Mutational analysis of a minibinder against VapC

The target was VapC, a tRNA(fMet)-specific endonuclease from Gammaproteobacteria, with the sequence: MIAVDTNVLLRYLLEPIDARNPAWQATAAVETIHSADTVFLSDIVLAETEWVLETAFELNKAEIHRALKQLTCNTRFYFEDWNALQCALMDYNEYANVDFSDCLIARRANSKGAKTLYSFESRKKLGALPVVTTLVKP

The starting design was a minibinder of 72 residues: QLSPEEQEEHKIVAQEEFGLSPEDAERVVKRFVKILEKNGIKYDPEQAMEQFKIFVRVLKQDSPPGEVELVN

Backbone model:
Amino acid sequence: MIAVDTNVLLRYLLEPIDARNPAWQATAAVETIHSADTVFLSDIVLAETEWVLETAFELNKAEIHRALKQLTCNTRFYFEDWNALQCALMDYNEYANVDFSDCLIARRANSKGAKTLYSFESRKKLGALPVVTTLVKP
Amino acid sequence: QLSPEEQEEHKIVAQEEFGLSPEDAERVVKRFVKILEKNGIKYDPEQAMEQFKIFVRVLKQDSPPGEVELVN
Repeated sequence: MIAVDTNVLLRYLLEPIDARNPAWQATAAVETIHSADTVFLSDIVLAETEWVLETAFELNKAEIHRALKQLTCNTRFYFEDWNALQCALMDYNEYANVDFSDCLIARRANSKGAKTLYSFESRKKLGALPVVTTLVKP
Repeated sequence: QLSPEEQEEHKIVAQEEFGLSPEDAERVVKRFVKILEKNGIKYDPEQAMEQFKIFVRVLKQDSPPGEVELVN
């Protein structure tokens, strides 16, 4: 089993014609990932990947969801909590005003036995999730 | 791991509840089983079915109706 960082994963996901994705790094990322039977992707790497795809590469929500979905259904990859990832992806797509990292935070907490995640996010944002409770002024 | 009988139940659910073709249902069930094995996930039959339905729902999200996107 090997692991890769966010930049290696981004070089794997993105086409080599991007100026920030030089051809030799894209080739090296693909060869490295394909040489291993199992590649570990941490939650931190997944959350950072989502953030970079959104902010640096300006992918929209549907494009980011598809990229993450493709990682989670690829049997080469090994995850910290695959079930929580599937639930987080489901929530990310179903709720328009949520970020993937926040969905993952909530579902990972729920998977560890937390009945709810408390948040200051409104009920129209992260508070819309069934596993989240919005803190409100009395 | 899912038994052959349990895998058949999942194929039926994929076709009847999610509208997948018999071919796509077969592919999705086999992928789910392999993912459970690779990630060391053990379920009782009810948990496996619930997680399978979430898996199919995620695969269909951002896909045309009746289609699933499976890569590699």

The site on VapC combined helical residues, including H65, K69, C73, W82 and M90, with loops bearing D37, T38, N74, T75 and F77 to F79. Helix 2 of the binder lay against target C73, W82 and these loops, helix 3 ran along target W82 to E94, and the tail that followed reached target A62 to N74. All structures and binding effects described here, however plausible, were computed rather than measured. Each candidate was made from, and compared with, the best design so far, termed the template. Mutations always refer to the binder.

Introduced into the starting design, F32->L was predicted to boost binding. Like the phenylalanine, the leucine in helix 2 rested on target W82. Elsewhere, binder I54 gained contact with target C87, while binder Y43 lost target N83. These shifts did not clearly explain the gain. The candidate became the template.

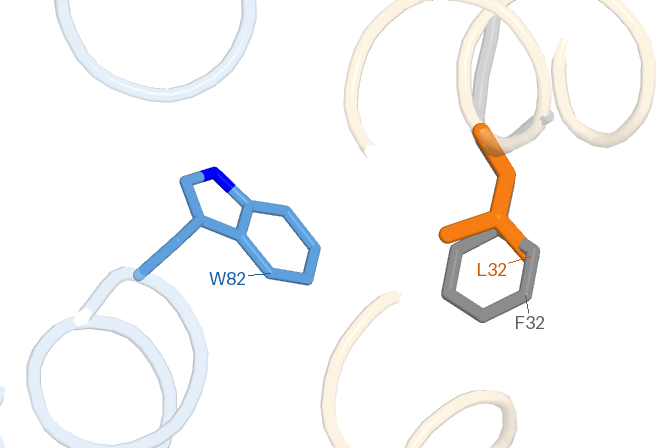
F32->L beside target W82, with the old side chain in gray, the new one in orange and the target in blue. Each close-up shows one of several predicted models, with close polar atoms joined by dashes; the text counts only contacts that most of the models share.

According to the model, Q51->M likely diminished binding greatly. The glutamine in helix 3 had lain against target N83, but the mutant could not be placed on the target with confidence, leaving no contacts to explain the loss. The template was kept.

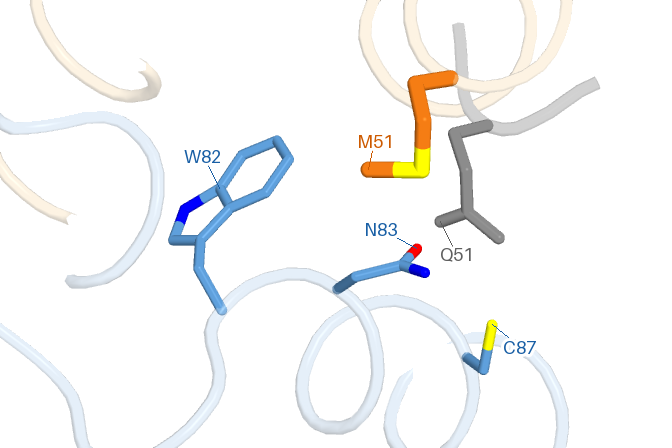
Q51->M with target W82, N83 and C87.

For N39->Q, the prediction was better binding. The asparagine in helix 2 had touched target Y78 and W82 and hydrogen-bonded to the backbone of F79. Glutamine kept these contacts and also bonded to the backbone of target F77, probably because its extra methylene carried the amide further along the loop. The mutation joined L32 in the template.

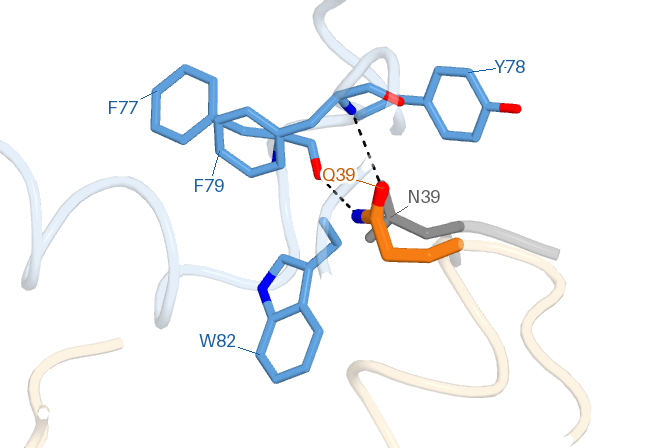
N39->Q with target F77, Y78, F79 and W82.

Swapped into the template, I41->M/Y43->M/Q61->E severely impaired predicted binding and was discarded. In the loop after helix 2, M41 kept target W82 and added N83, whereas M43 lost the tyrosine's hydrogen bond to target N83. In the tail, E61 bonded to target N93 in place of H65 and introduced a negative charge. No single mutation could be blamed.

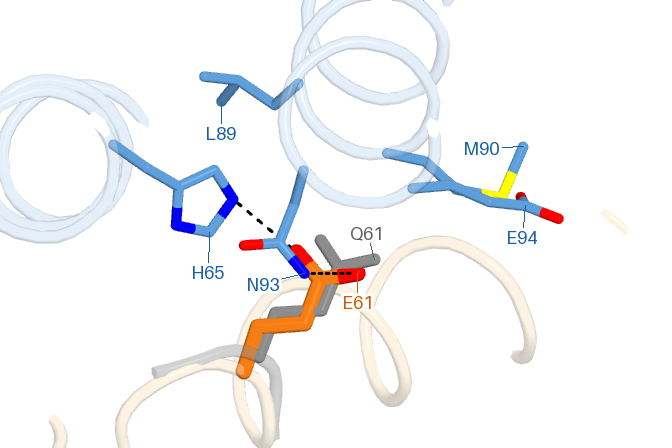
Q61->E with target H65, L89, M90, N93 and E94.

The model indicated that K38->V likely had little effect on binding. The lysine in helix 2 had hydrogen-bonded to target T38 and the backbones of D37 and T75, while valine retained only nonpolar contact with T75. Those bonds apparently contributed little net benefit, as is common where water competes for polar groups. The template retained K38.

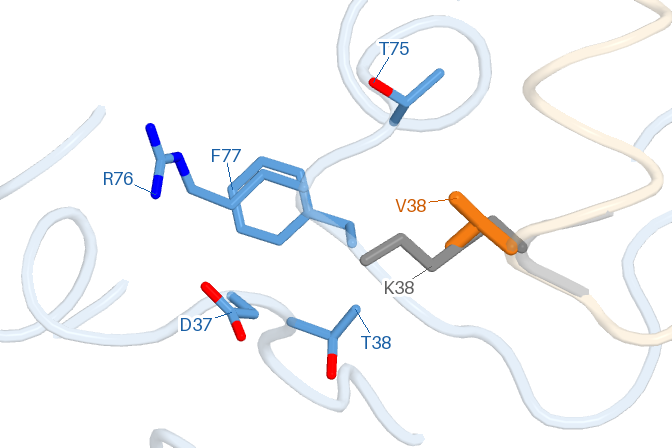
K38->V with target D37, T38, T75, R76 and F77.

The forecast for Y43->F/D62->F/S63->E was much worse binding. Among these loop residues, F43 lacked the hydroxyl to bond with target N83, and F62 stayed against target A62 and H65 but gave up the aspartate's hydrogen bonds to H65 and N93. E63 replaced a hydrogen bond to target K69 with a salt bridge. The lost polar contacts may have outweighed this new pairing, and the candidate was set aside.

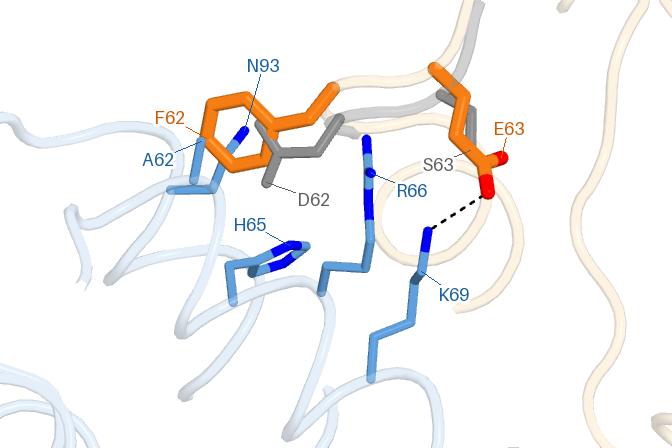
D62->F/S63->E with target A62, H65, R66, K69 and N93.

Placed alone in the template, D62->R sharply weakened modelled binding and was rejected. The aspartate had lain against target A62 and H65 and bonded to H65, N93 and, through its own backbone, R66. Arginine merely grazed R66. Together with the preceding candidate, this suggested that a short acidic side chain suited this basic stretch of the target, where a long cation might be repelled.

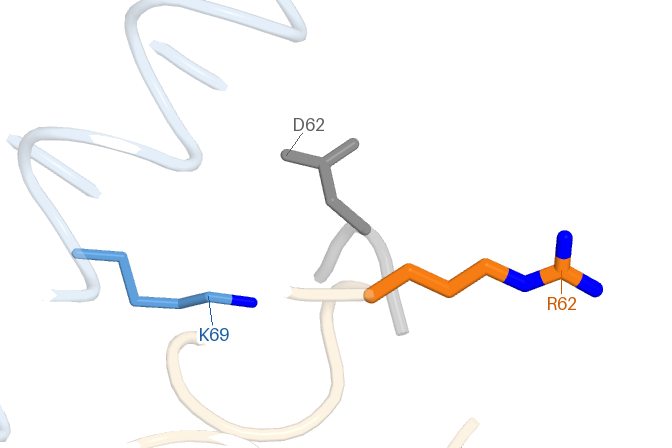
D62->R near target K69, with the old binder superimposed on the new pose.

By the model's account, F55->I likely reduced binding substantially. The phenylalanine in helix 3 had rested on target W82, whereas isoleucine only brushed target C73. The binder shifted its pose, and its L32 also lost target W82, so the aromatic ring appeared to help seat both helices. F55 was retained.

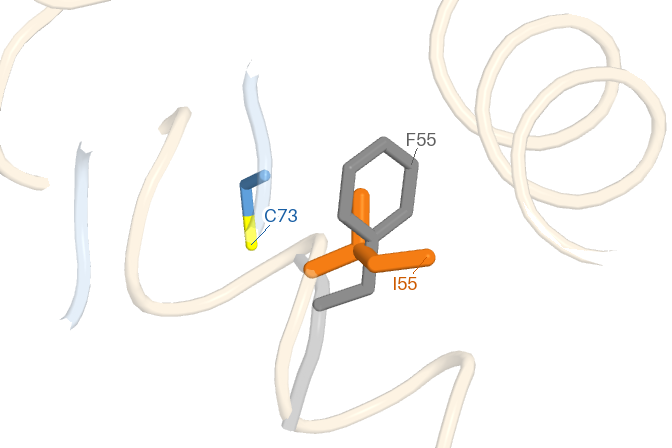
F55->I near target C73, with the old binder superimposed on the new pose.

For I35->Q/K38->E/V58->N, the expectation was far poorer binding. No reliable pose emerged, and the template stood. Binder I35 had contacted target C73 and W82, and binder V58 had sat among target K69, Q86, L89 and M90. Polar amides plausibly suited these largely nonpolar contacts poorly, and E38 would have brought an acid near target D37, although the effects could not be separated.

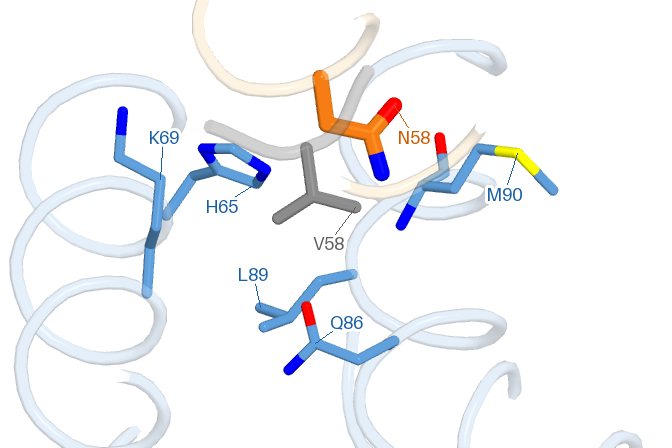
V58->N with target H65, K69, Q86, L89 and M90, the candidate being overlaid on the template's pose.

Built into the template, R31->F/L32->F/Q51->M strengthened predicted binding. In helix 2, F31 exchanged the arginine's hydrogen bond to the target C73 backbone for packing across C73, N74 and T75. The restored F32 still met target W82, and M51 still met target N83. The broader contact at position 31 was a plausible but unisolated cause. Since Q51->M alone had been harmful and F32->L helpful, their effects may have depended on context. All three mutations were carried forward with Q39.

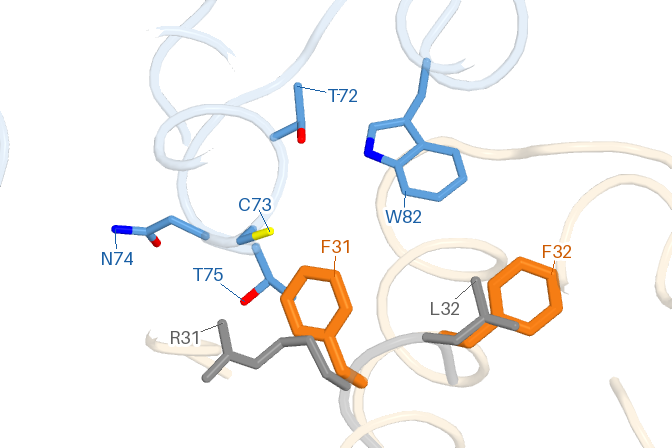
R31->F/L32->F with target T72, C73, N74, T75 and W82.

The calculations suggested that I54->M likely left binding about the same. The methionine in helix 3 kept contact with target Q86 and C87 and extended to M90, while binder R57 lost its salt bridge to target E94. The position seemed to accept either hydrophobic side chain, and the template kept isoleucine.

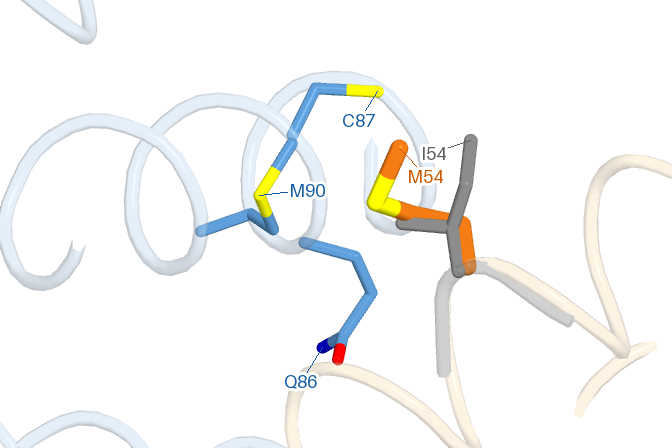
I54->M with target Q86, C87 and M90.

The prediction for F32->L/Q61->E/V68->G was much weaker binding. The candidate found no dependable placement and was dropped. In the template, F32 had touched target W82, Q61 had hydrogen-bonded to target H65, N93 and the M90 backbone, and V68 had touched target C73. Glutamate lacks the amide's hydrogen-bond donor, and glycine removes a side chain while loosening the backbone, so either might have unsettled the tail.

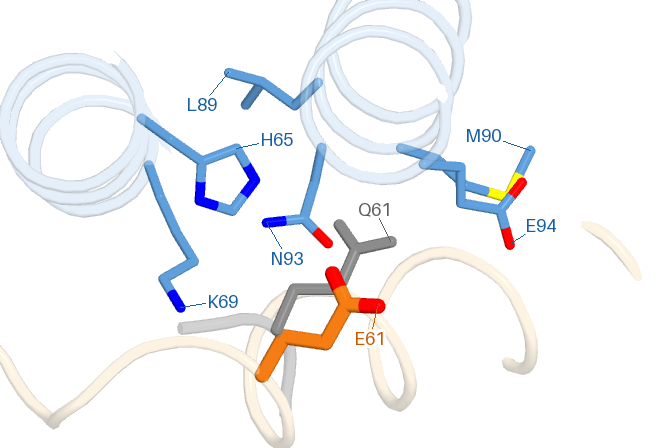
Q61->E with target H65, K69, L89, M90, N93 and E94, the candidate being overlaid on the template's pose.

Applied to the template, F31->L/I41->V/V58->F greatly impaired computed binding and was not adopted. The smaller L31 scarcely reached target C73 and T75, and V41 only skimmed target W82, which binder F32 also lost. F58 spread onto target T72, C73 and Q86 but no longer bonded through its backbone to K69. Added bulk on helix 3 evidently did not make up for thinner packing elsewhere, and may itself have been unfavorable.

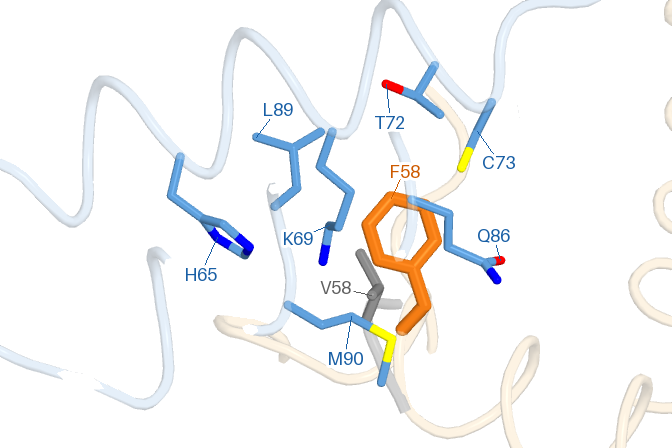
V58->F with target H65, K69, T72, C73, Q86, L89 and M90.

According to the model, F55->L likely lowered binding by a wide margin, so the template was unchanged. Leucine still touched target W82, although binder F31, V68 and E69 lost contacts with target N74, C73 and Q70, respectively. The local contacts did not explain so large a loss, but the results with both leucine and isoleucine implied a need for the size or flat face of phenylalanine.

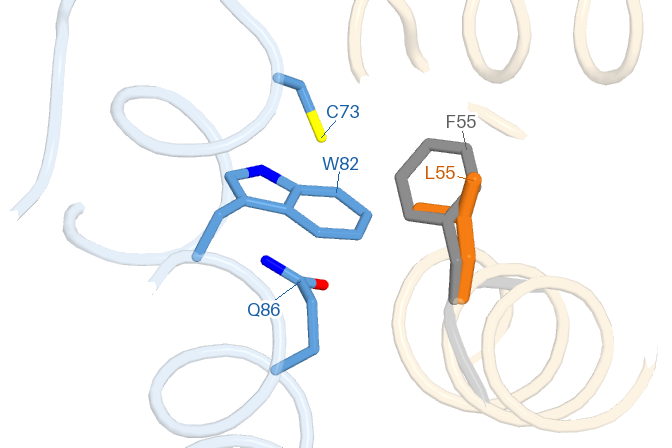
F55->L with target C73, W82 and Q86.

For F31->Q/K38->R/M51->R, the expected result was worse binding. Q31 traded the ring's contacts with target C73 to T75 for a hydrogen bond to the C73 backbone. R38 added a salt bridge to target D37 and hydrogen bonds around it, while R51 stayed against target N83. As with K38->V, polar contacts at position 38 seemed to count for little. The candidate was not retained.

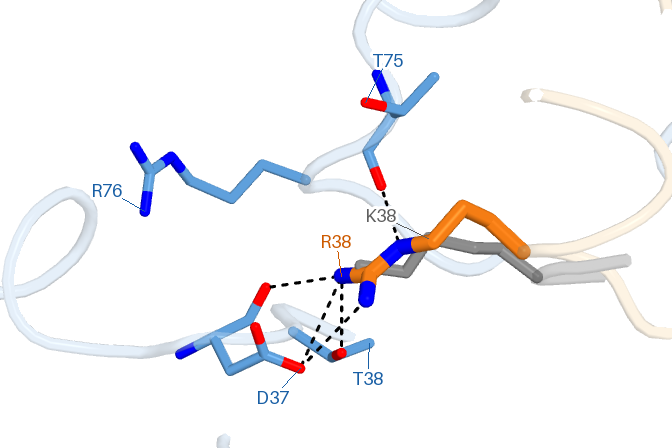
K38->R with target D37, T38, T75 and R76.

Swapped into the template, F31->Y/R57->M/V58->F was predicted to impair binding severely and was discarded. Y31, despite adding only a hydroxyl, made no persistent contact with the target. In helix 3, M57 kept target M90 but forfeited the salt bridge to E94, and F58 added target C73 and Q86. A wider footprint at position 58 again accompanied a loss, though its own share remained unknown.

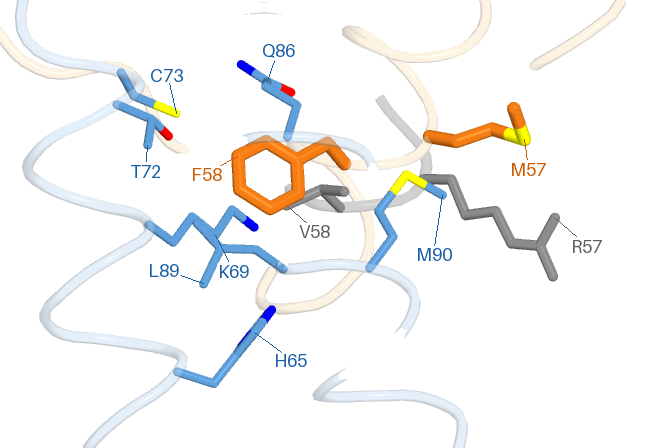
R57->M/V58->F with target H65, K69, T72, C73, Q86, L89 and M90.

The model indicated that F31->W likely diminished binding. Tryptophan hydrogen-bonded to the target C73 backbone and still covered T75, but no longer lay against C73 and N74. Binder K34 and I35 also lost target T75. The larger ring probably fitted this surface less well and disturbed its neighbors in helix 2, and F31 stayed in the template.

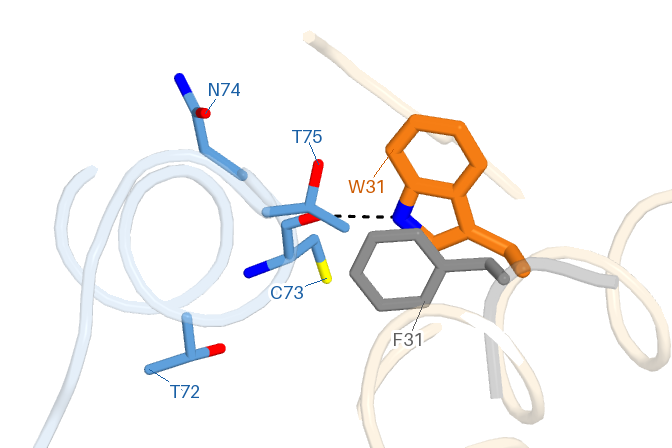
F31->W with target T72, C73, N74 and T75.

The forecast for K38->N/Q61->D/L70->V was far weaker binding. Each mutation shortened a side chain. N38 made only glancing contact with target T75 and Y78, D61 kept target K69 and N93 but lost H65 and M90, and V70 lost the leucine's hold on target C73. Binder D62 also lost its bond to target N93. Insufficient reach was a plausible shared cause, and the candidate was rejected.

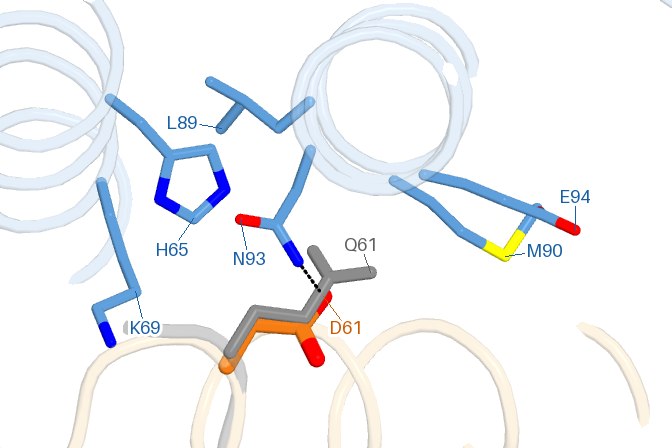
Q61->D with target H65, K69, L89, M90, N93 and E94.

The best design overall therefore carried R31->F/N39->Q/Q51->M, position 32 having returned to phenylalanine. Its interface was modelled with confidence, and it was predicted to bind far better than the starting design. Its sequence was: QLSPEEQEEHKIVAQEEFGLSPEDAERVVKFFVKILEKQGIKYDPEQAMEMFKIFVRVLKQDSPPGEVELVN

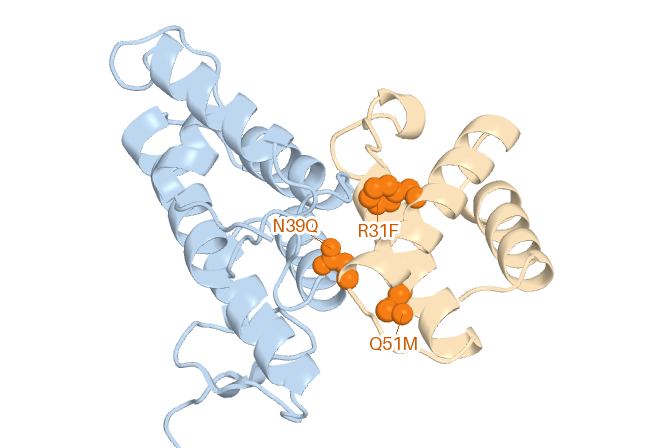
The final complex, with the target in pale blue, the binder in pale orange and the side chains that differ from the start as orange spheres.

Taken together, the predictions favored a binder that covered target W82 and the C73 to T75 stretch with well-fitted hydrophobic side chains. Single mutations supported phenylalanine at binder position 55 over leucine or isoleucine, and at position 31 over tryptophan. Binder I35, I41 and either phenylalanine or leucine at 32 completed the cover of target W82, while a compact V58 sat against target K69, L89 and M90. Around this core, the predictions favored glutamine at binder position 39 to reach the backbone of target F77 and F79, and aspartate at 62 to bond with target H65 and N93. Binder Q61 shared that polar network, although its value, like that of I35, I41 and V58, was inferred only from combined mutations.

Binder positions 38 and 54 tolerated valine and methionine, respectively, whereas methionine at 51 was acceptable only alongside other changes. The predictions argued against removing the ring at 55 or placing arginine at 62 and, less directly, against acids at 61, polar or bulky residues at 58, and trimming the hydrophobic side chains of the tail. Additional salt bridges did not rescue candidates that had given up close packing or well-placed hydrogen bonds.